# Tracing an antibody interface on ZapA

An arginine projects from a helix of the Acidobacteriota cell division protein ZapA, within reach of both chains of a designed antibody Fv. Around it lies a site built from a largely polar helical face and a neighbouring pair of strands joined by a short loop. All structures and effects on binding described here are computed predictions, not measurements.

Target sequence: MGARSTTTAVEIFGSVYYVRGSDNDGDSLRELASVVDSKMREVAAQVATVDTAKLAVLTALNLADELSRCQKIQEGERDKVREKVRQLTQELQQALRD

Starting design: VH: EVQLVESGGGLVQPGGSLRLSCAASGFTFSNNPMSWVRQAPGKGLEWVSVIFSSGTTNYADSVKGRFTISRHNSKNTLYLQMNSLRAEDTAVYYCARDPTYRGVWGQGTTVTVSS VL: DIVMTQSPSFLSASVGDRVTITCRASQGINHGLAWYQQKPGKAPKLLIYAASLLQSGVPSRFSGSGSGTEFTLTISSLQPEDFATYYCQQTFYTPPYTFGQGTKLEIK

A model of the two together, with the target as the first chain:
């Protein structure tokens, strides 16, 4: 039989949602929901709309932008590690020559 | 363990300035809205200010223009700069994490504004 | 600003009693309400968030209900350590995130 699922109650922008996940996901889901909630409240503080759907879309765009920036930073860190490995390999090869 | 520790309270004359700090540990500080809440002697809780993860701020009308909330995410520290202090600002000031999940409060730091 | 009104302001009860405290918001706040317990000389402690969700480590005798403008905190069987002051806070839309005036729960 497959993995068990559980239902975790989370609060986002004044509403409670019931989200299915594995037994071990409860705290993780609540932390993620609190991030979404706080971003929605932040966007709502900046704009004059009470349209929850518009606020959710704007929040999703902000989170997607943050994700895109995070992915670019990670690619840069990988490139730095690759260059250091290449540099050390070159130095070792030179030290081993007669 | 989630901890918030306030500091910087003291005795100050009316018109003076004071800067409060709140050191945070045990959670991802940069993802969380942070608030200051105060309690005057023998009185209830009064929300003072919030700062969101991006740096967006809001203030209670009673402190707007005099107090500035700020955060330094790499130091896990929240600040409240208080200028033009008045007797009615006398209170215990609490640093608090947003209550939507694992809301936690510091022990408070006392500000006394008196001639 | 959203005004939060608690009732009663003072409540006297015995160990084992069922206790109910109410909080009314001046406009709709959906489920955006938190309940706190504060003992003398101590910082407030979060009990309930999102009107009905129990904070980790809080005894199950505490429960919250309501939505919109009317909310209740219930203690199903009062214990000696529950004598304290209780506050509600609206946490819904934008600031200010106002508190109720408090309810002091005393031993009878």
């Amino acid at each position: 039989m497959g993995a068990r699922s559980t239902t975790t109650a989370v609060e986002i922008f004044g509403s409670v949602y019931y989200v299915r996940g594995s037994d071990n996901d409860g705290d993780s889901l609540r932390e993620l929901a609190s991030v979404v909630d706080s971003k929605m409240r932040e966007v709502a503080a900046q704009v004059a709309t009470v349209d929850t759907a518009k606020l959710a879309v704007l929040t999703a765009l902000n989170l997607a932008d943050e994700l895109s920036r995070c992915q670019k930073i990670q690619e840069g860190e990988r490139d730095k590690v690759r260059e250091k490995v290449r540099q050390l390999t070159q130095e070792l090869q030179q030290a081993l020559r007669d | 363990e989630v901890q918030l520790v306030e500091s910087g309270g003291g005795l100050v004359q009316p018109g003076g300035s004071l800067r409060l700090s709140c050191a945070a540990s045990g959670f991802t500080f940069s993802n969380n809205p942070m608030s200051w809440v105060r309690q005057a002697p023998g009185k209830g809780l009064e929300w003072v200010s919030v700062i969101f993860s991006s740096g967006t701020t809001n203030y209670a009308d009673s402190v707007k223009g005099r107090f500035t909330i700020s955060r330094h995410n790499s130091k896990n520290t929240l600040y409240l700069q208080m200028n033009s202090l008045r007797a009615e600002d006398t209170a215990v000031y609490y640093c608090a994490r947003d209550p939507t999940y694992r809301g936690v409060w510091g022990q408070g730091t006392t500000v006394t504004v008196s001639s | 600003d959203i005004v939060m009104t608690q009732s009663p302001s003072f409540l006297s009860a015995s160990v084992g009693d069922r206790v109910t405290i109410t909080c009314r918001a001046s406009q709709g706040i959906n489920h955006g309400l938190a309940w706190y317990q504060q003992k003398p000389g101590k910082a407030p402690k979060l009990l309930i968030y999102a009107a009905s969700l129990l904070q980790s480590g809080v005894p199950s005798r505490f429960s919250g209900s309501g939505s919109g403008t009317e909310f209740t905190l219930t203690i199903s069987s009062l214990q000696p350590e529950d004598f304290a002051t209780y506050y509600c806070q609206q946490t819904f839309y934008t600031p200010p995130y106002t508190f109720g005036q408090g309810t002091k729960l005393e031993i009878k």

Binder residues are marked HC (heavy chain) or LC (light chain), and unmarked residues belong to ZapA. Numbering is sequential along each chain and follows no antibody scheme.

At the start, that arginine, R41, forms a salt bridge with HC D98 and a hydrogen bond with LC Y97, while HC F52 lies against it and E42. HC Y101 meets the helix at D27, R30 and E31, and the light chain covers the loop at F13 and G14. Each step alters the baseline, meaning the best design so far.

## 1. HC S54D/T56I and LC G32R/F92W

The HC S54D/T56I, LC G32R/F92W variant shows far poorer predicted binding than the starting design. In the baseline, HC S54 and HC T56 hydrogen bond to E42, LC G32 grazes E11 and G14, and LC F92 rests on F13 and G14. The variant has no reliable placement. Aspartate may repel E42 and isoleucine lacks a hydroxyl, but neither effect is isolated.

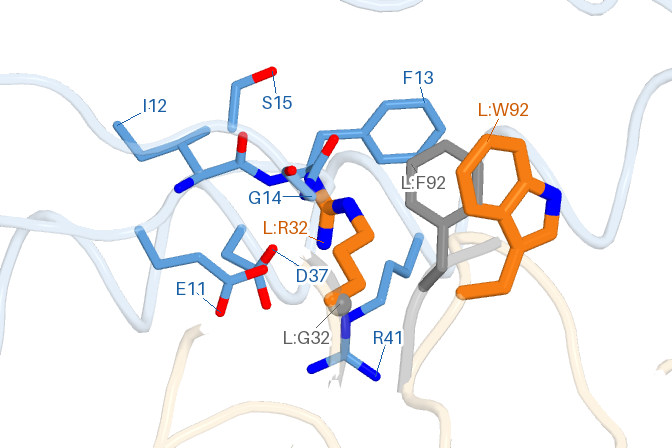
LC G32R/F92W overlaid on the earlier pose near target E11, F13, G14 and R41, with old side chains gray, new ones orange and target residues blue. In every panel, a dashed line is a polar contact in that particular model; a bond that most other predictions lack is treated as absent in the text.

## 2. HC N32Y/F52L/R102Y

For HC N32Y/F52L/R102Y, the prediction is sharply reduced binding. Of the three original residues, only HC F52 touches ZapA consistently, so the loss of its ring against R41 and E42 is a plausible cause. The modelled complex is too uncertain to confirm this.

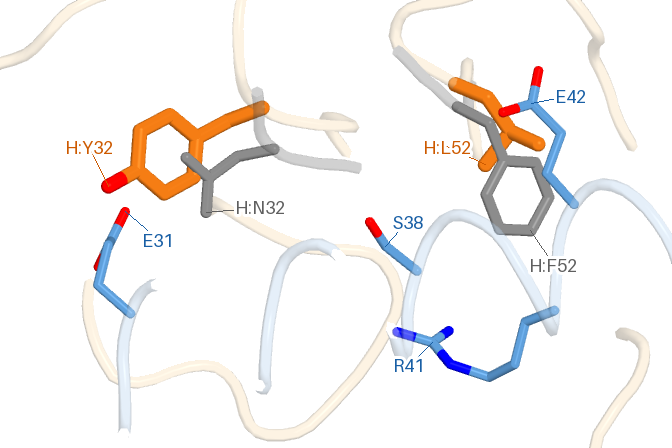
HC N32Y/F52L overlaid on the earlier pose, with target E31, S38, R41 and E42.

## 3. HC S54V/G55T and LC G32T/A50Y

HC S54V/G55T with LC G32T/A50Y is expected to lower affinity greatly. All four changes enlarge small residues, the heavy-chain pair beside E42 and the light-chain pair beside E11, and valine cannot supply the serine's side-chain hydrogen bond. No dependable pose emerges, so crowding remains a conjecture.

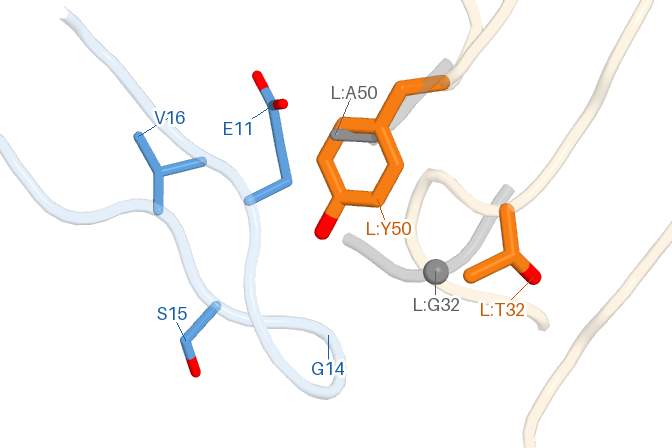
LC G32T/A50Y with target E11, G14, S15 and V16.

## 4. LC T94P

The predicted verdict on LC T94P is improved binding, and the change enters the baseline. The threonine lies against A44 and A45, whereas the proline makes no lasting contact and its neighbour LC Y93 now reaches A44. Because proline restricts the backbone, the benefit may come from the shape it gives CDR-L3.

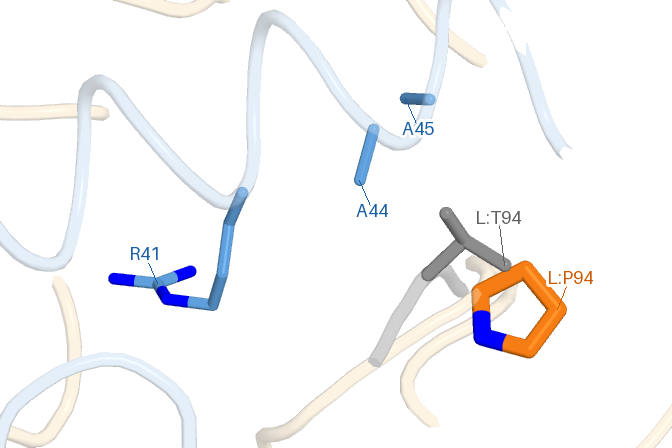
LC T94P with target R41, A44 and A45.

## 5. HC F52L/N58H and LC Y49D/Y97W

Carrying HC F52L/N58H and LC Y49D/Y97W, the modelled complex appears far less stable than the baseline. Beforehand, HC N58, LC Y49 and LC Y97 only skim A45, R30 and R41, respectively. The variant's contacts cannot be resolved, but suspicion again falls on removing the HC F52 ring from R41 and E42.

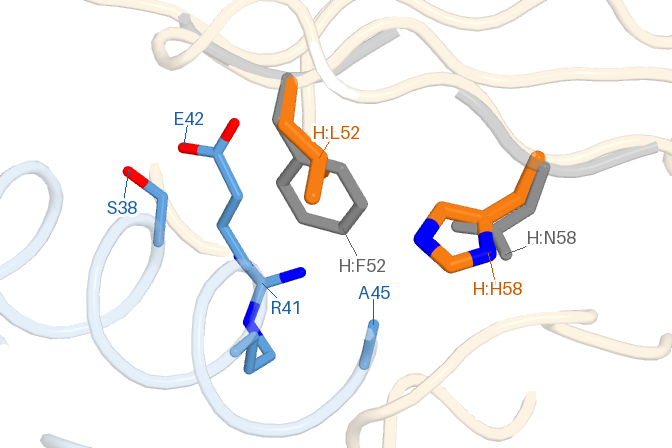
HC F52L/N58H overlaid on the earlier pose, with target S38, R41, E42 and A45.

## 6. HC F52L/T56N and LC Y49I/P95H

The HC F52L/T56N, LC Y49I/P95H variant shows much weaker computed binding. The two light-chain positions have little contact to lose, whereas HC T56 hydrogen bonds to E42 and Q46. As in the other variants containing HC F52L, no convincing arrangement is found, although the leucine is never tested alone.

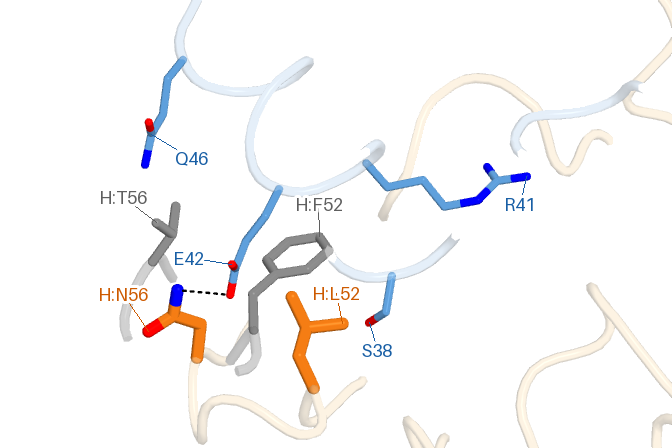
HC F52L/T56N with target S38, R41, E42 and Q46.

## 7. HC F52I/R102P and LC F92L

With HC F52I/R102P and LC F92L, the prediction is a large loss of binding. These changes remove one ring from the helix and another from F13 and G14, along with a salt bridge that HC R102 makes to D27 in the current baseline. Any of these could matter, and the new geometry is too uncertain to separate them.

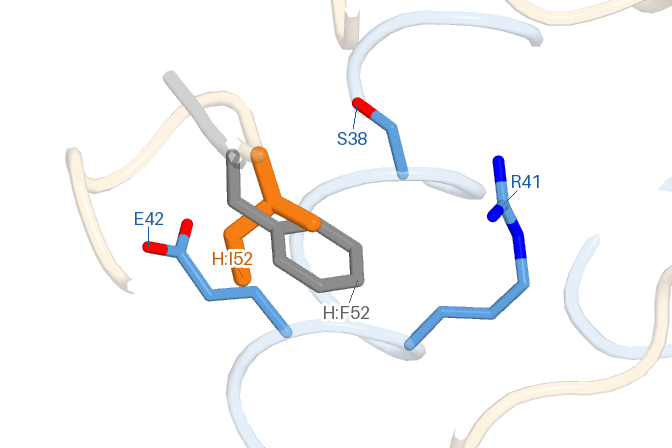
HC F52I overlaid on the earlier pose, with target S38, R41 and E42.

## 8. HC S54E

HC S54E alone is expected to lower affinity severely. The serine hydrogen bonds to E42 through both backbone and side chain, while the glutamate variant has no well-defined pose. Replacing a small hydrogen-bond donor with a longer acid probably sets two negative charges against each other, which would also fit the aspartate in step 1.

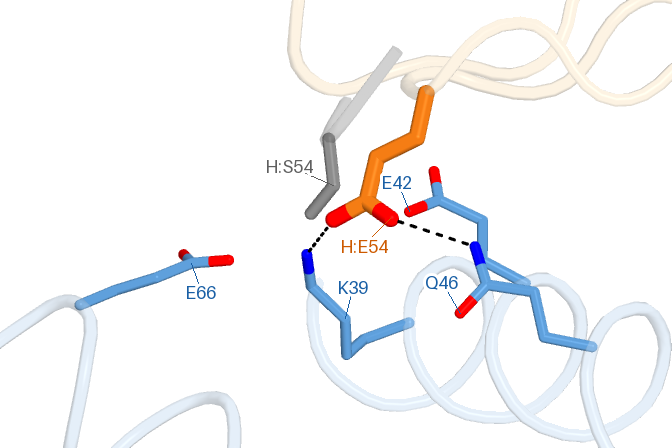
HC S54E with target K39, E42, Q46 and E66.

## 9. HC F52Y/S54G/P99T/Y101W

The computed verdict on HC F52Y/S54G/P99T/Y101W is improved binding, and all four changes are carried forward. HC Y52 keeps a ring against R41 and E42, and HC G54 retains the backbone hydrogen bond to E42, so the serine hydroxyl seems dispensable here. HC W101 covers D27, R30 and E31 without the tyrosine's hydrogen bond to D27, and HC T99 comes just within reach of S34.

Elsewhere, HC T100 settles against E11 and the LC T91 backbone bonds to R41. The salt bridges from HC R97 to E31 and from HC D98 to R41 disappear, as does the like-charge approach of HC D98 to D37. No single change can claim the gain.

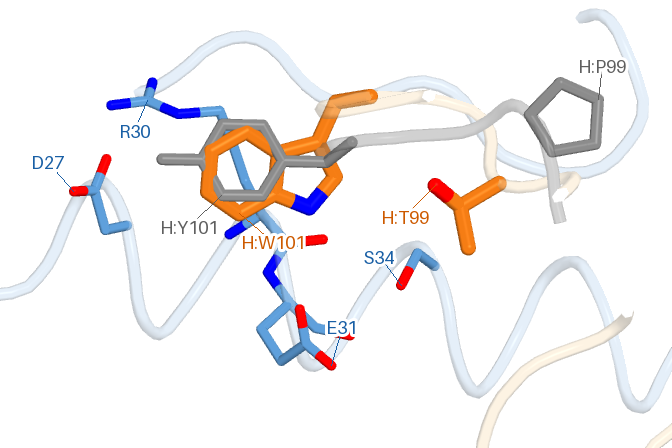
HC P99T/Y101W with target D27, R30, E31 and S34.

## 10. HC Y52V/G54N/T100S

With HC Y52V/G54N/T100S, the complex is predicted to be far less stable than the baseline. Valine still touches E42 but no longer R41, and asparagine lies against E42 without the glycine's backbone hydrogen bond. HC G55 and HC T56 lose theirs too, suggesting that the whole turn is disturbed. HC S100 trades packing against E11 and D37 for a hydrogen bond to E11.

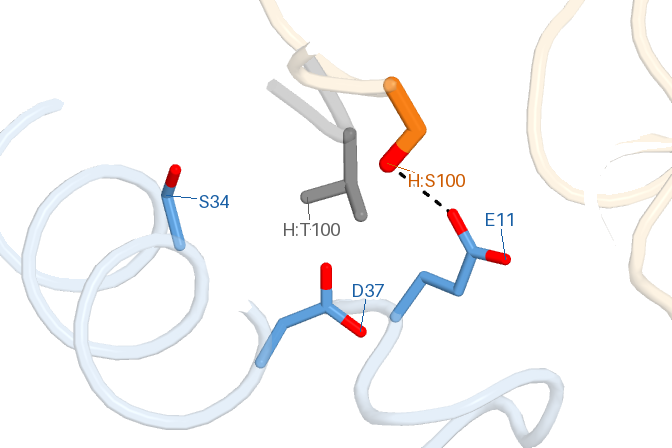
HC T100S with target E11, S34 and D37.

## 11. HC Y52D and LC Y49W/A50V/F92T

The HC Y52D, LC Y49W/A50V/F92T variant shows far poorer predicted binding. An acid replaces the ring beside E42, two larger light-chain residues arrive near E11, and the ring over G14 is removed. Repulsion and poor fit are both plausible, but there is no trustworthy pose in which to check them.

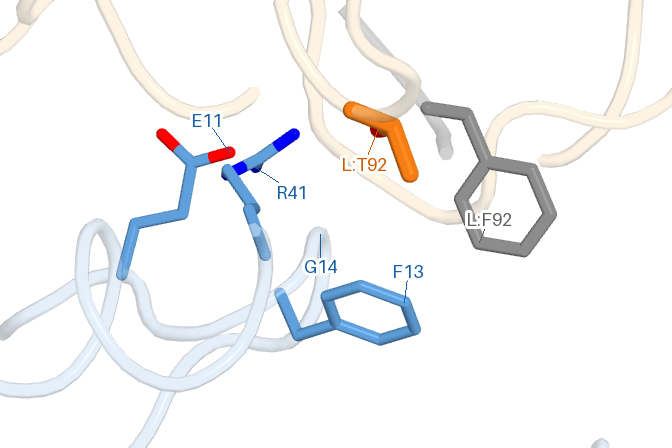
LC F92T with target E11, F13, G14 and R41.

## 12. LC N30F/A50R/F92D

For LC N30F/A50R/F92D, the prediction is greatly reduced binding. LC R50 gains a salt bridge to E11 but also approaches the positive R41. LC F30 and LC D92 give up their predecessors' contacts with G14, and LC H31 loses both its backbone pairing with G14 and its packing against V16. The new charge pair apparently cannot compensate for a disrupted fit around the loop.

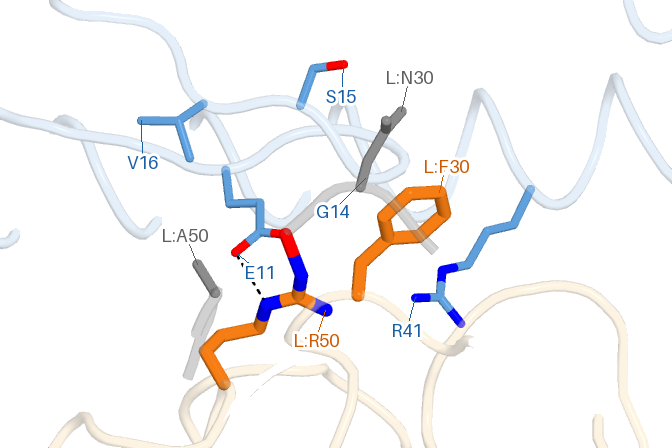
LC N30F/A50R with target E11, G14, S15, V16 and R41.

## 13. HC T28S

HC T28S is expected to leave affinity about the same. Neither threonine nor serine engages ZapA consistently from this CDR-H1 position, so the lost methyl group probably matters little. The baseline keeps its threonine.

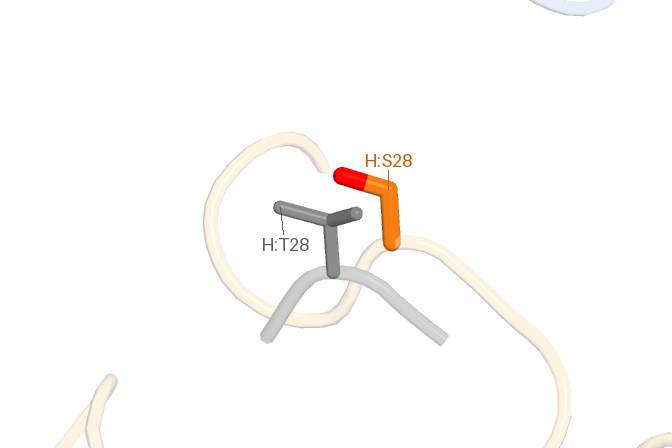
HC T28S, with no target residue close enough to be drawn.

## 14. HC Y52F/G54R and LC L53K

The predicted verdict on HC Y52F/G54R with LC L53K is worsened binding. Phenylalanine preserves the packing against R41 and E42, while arginine keeps the backbone bond to E42, touches N62 and forms a salt bridge with E66. However, lysine abandons the leucine's contact with A9, HC T100 leaves E11, and LC T91 and LC Y93 lose contacts with R41. These losses seem to outweigh the additions.

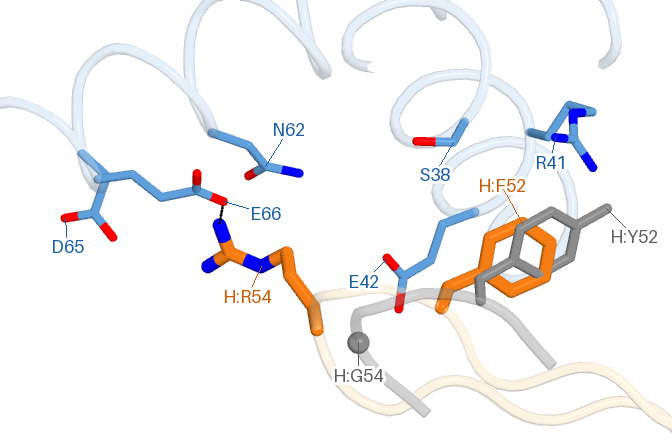
HC Y52F/G54R with target R41, E42, N62 and E66.

## 15. HC S53P/N58F/T100G

Carrying HC S53P/N58F/T100G, the modelled complex appears more stable, and this variant becomes the baseline. Phenylalanine lies against A45, which asparagine only brushes, giving that methyl group a nonpolar partner. Proline, like serine, makes only glancing contact, and glycine gives up most of the threonine's contact with E11 and D37. LC L53 also reaches V16, while HC T56 loses its bond to Q46. Added hydrophobic packing may explain the gain, though the changes are not tested separately.

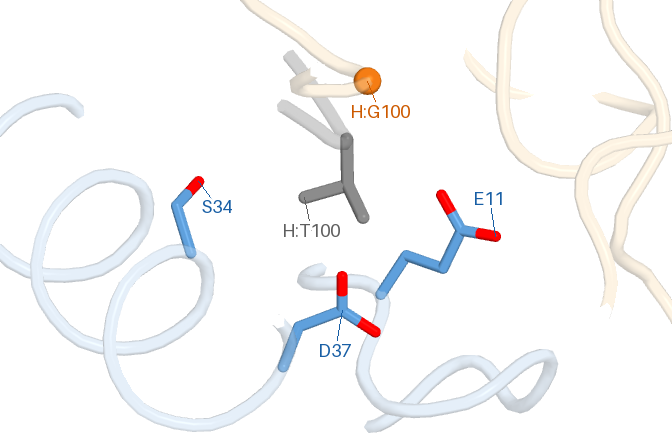
HC T100G with target E11, S34 and D37.

## 16. HC P33A and LC T91Y/P95R

The HC P33A, LC T91Y/P95R variant shows much poorer computed binding. Alanine retains little of the proline's contact with S38. LC Y91 keeps the backbone bond to R41 and adds a ring against E11, and LC R95 grazes A44 and A45. The binder shifts, taking HC Y52 off S38 and HC W101 off D27 and R30, which probably costs more than the new contacts return.

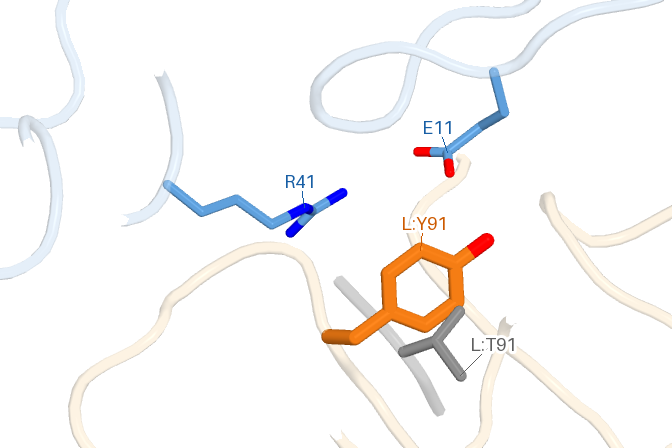
LC T91Y with target E11 and R41.

## 17. HC P33A/T56N and LC G32E

HC P33A/T56N with LC G32E is expected to lower affinity. HC A33 exchanges packing against S38 for a backbone hydrogen bond, and HC N56 directs its side-chain hydrogen bond to Q46 instead of E42. Where glycine makes little contact, LC E32 pairs with R41 but sits close to the negative E11, mirroring the conflict in step 12. HC Y52 and HC W101 again lose packing, hinting that HC P33 helps to seat them.

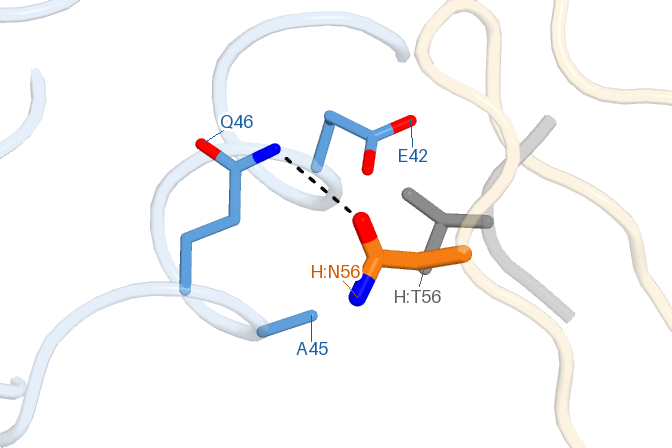
HC T56N with target E42, A45 and Q46.

## The resulting design and what ZapA favors

The best design combines LC T94P with HC F52Y/S53P/S54G/N58F/P99T/T100G/Y101W, from steps 4, 9 and 15. It is predicted to bind far better than the start, although its interface is modelled with only moderate confidence.

Final design: VH: EVQLVESGGGLVQPGGSLRLSCAASGFTFSNNPMSWVRQAPGKGLEWVSVIYPGGTTFYADSVKGRFTISRHNSKNTLYLQMNSLRAEDTAVYYCARDTGWRGVWGQGTTVTVSS VL: DIVMTQSPSFLSASVGDRVTITCRASQGINHGLAWYQQKPGKAPKLLIYAASLLQSGVPSRFSGSGSGTEFTLTISSLQPEDFATYYCQQTFYPPPYTFGQGTKLEIK

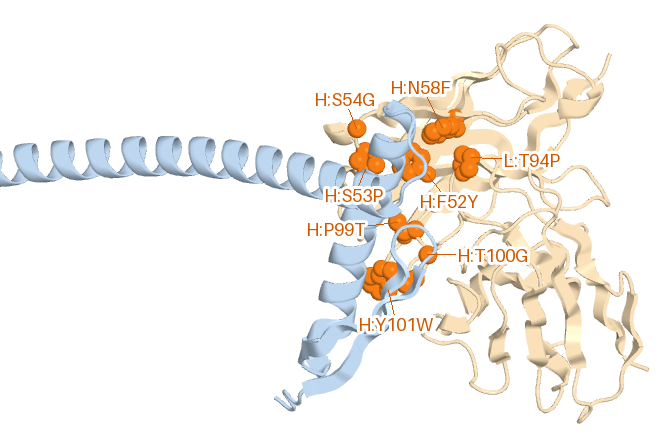
The whole final complex, with ZapA pale blue, the binder pale orange and the side chains that differ from the start as orange spheres.

The predictions favor aromatic side chains along the ZapA helix, where flat rings can lie against the carbon-rich stretches of charged residues. HC Y52 covers S38, R41 and E42, HC F58 covers A45, and HC W101 spans D27, R30 and E31 while hydrogen bonding to S34. Every variant without an aromatic ring at HC 52 fares far worse, though each carries other changes too. E42 is best met by a compact turn, with backbone hydrogen bonds from HC G54, HC G55 and HC T56.

On the light chain, the favored arrangement keeps LC N30 and LC H31 hydrogen bonded to G14, the rings of LC F92 and LC Y93 against F13, and the nonpolar LC L53 against A9 and V16. R41 takes neutral hydrogen-bond partners in LC Y97 and the LC T91 backbone. Proline at LC 94 is the only improvement isolated as a single change.

The predictions argue most directly against an acid at HC 54. More tentatively, they discourage replacing HC P33, or adding bulk or charge at LC 32 and LC 50, where a side chain that attracts either E11 or R41 risks repelling the other.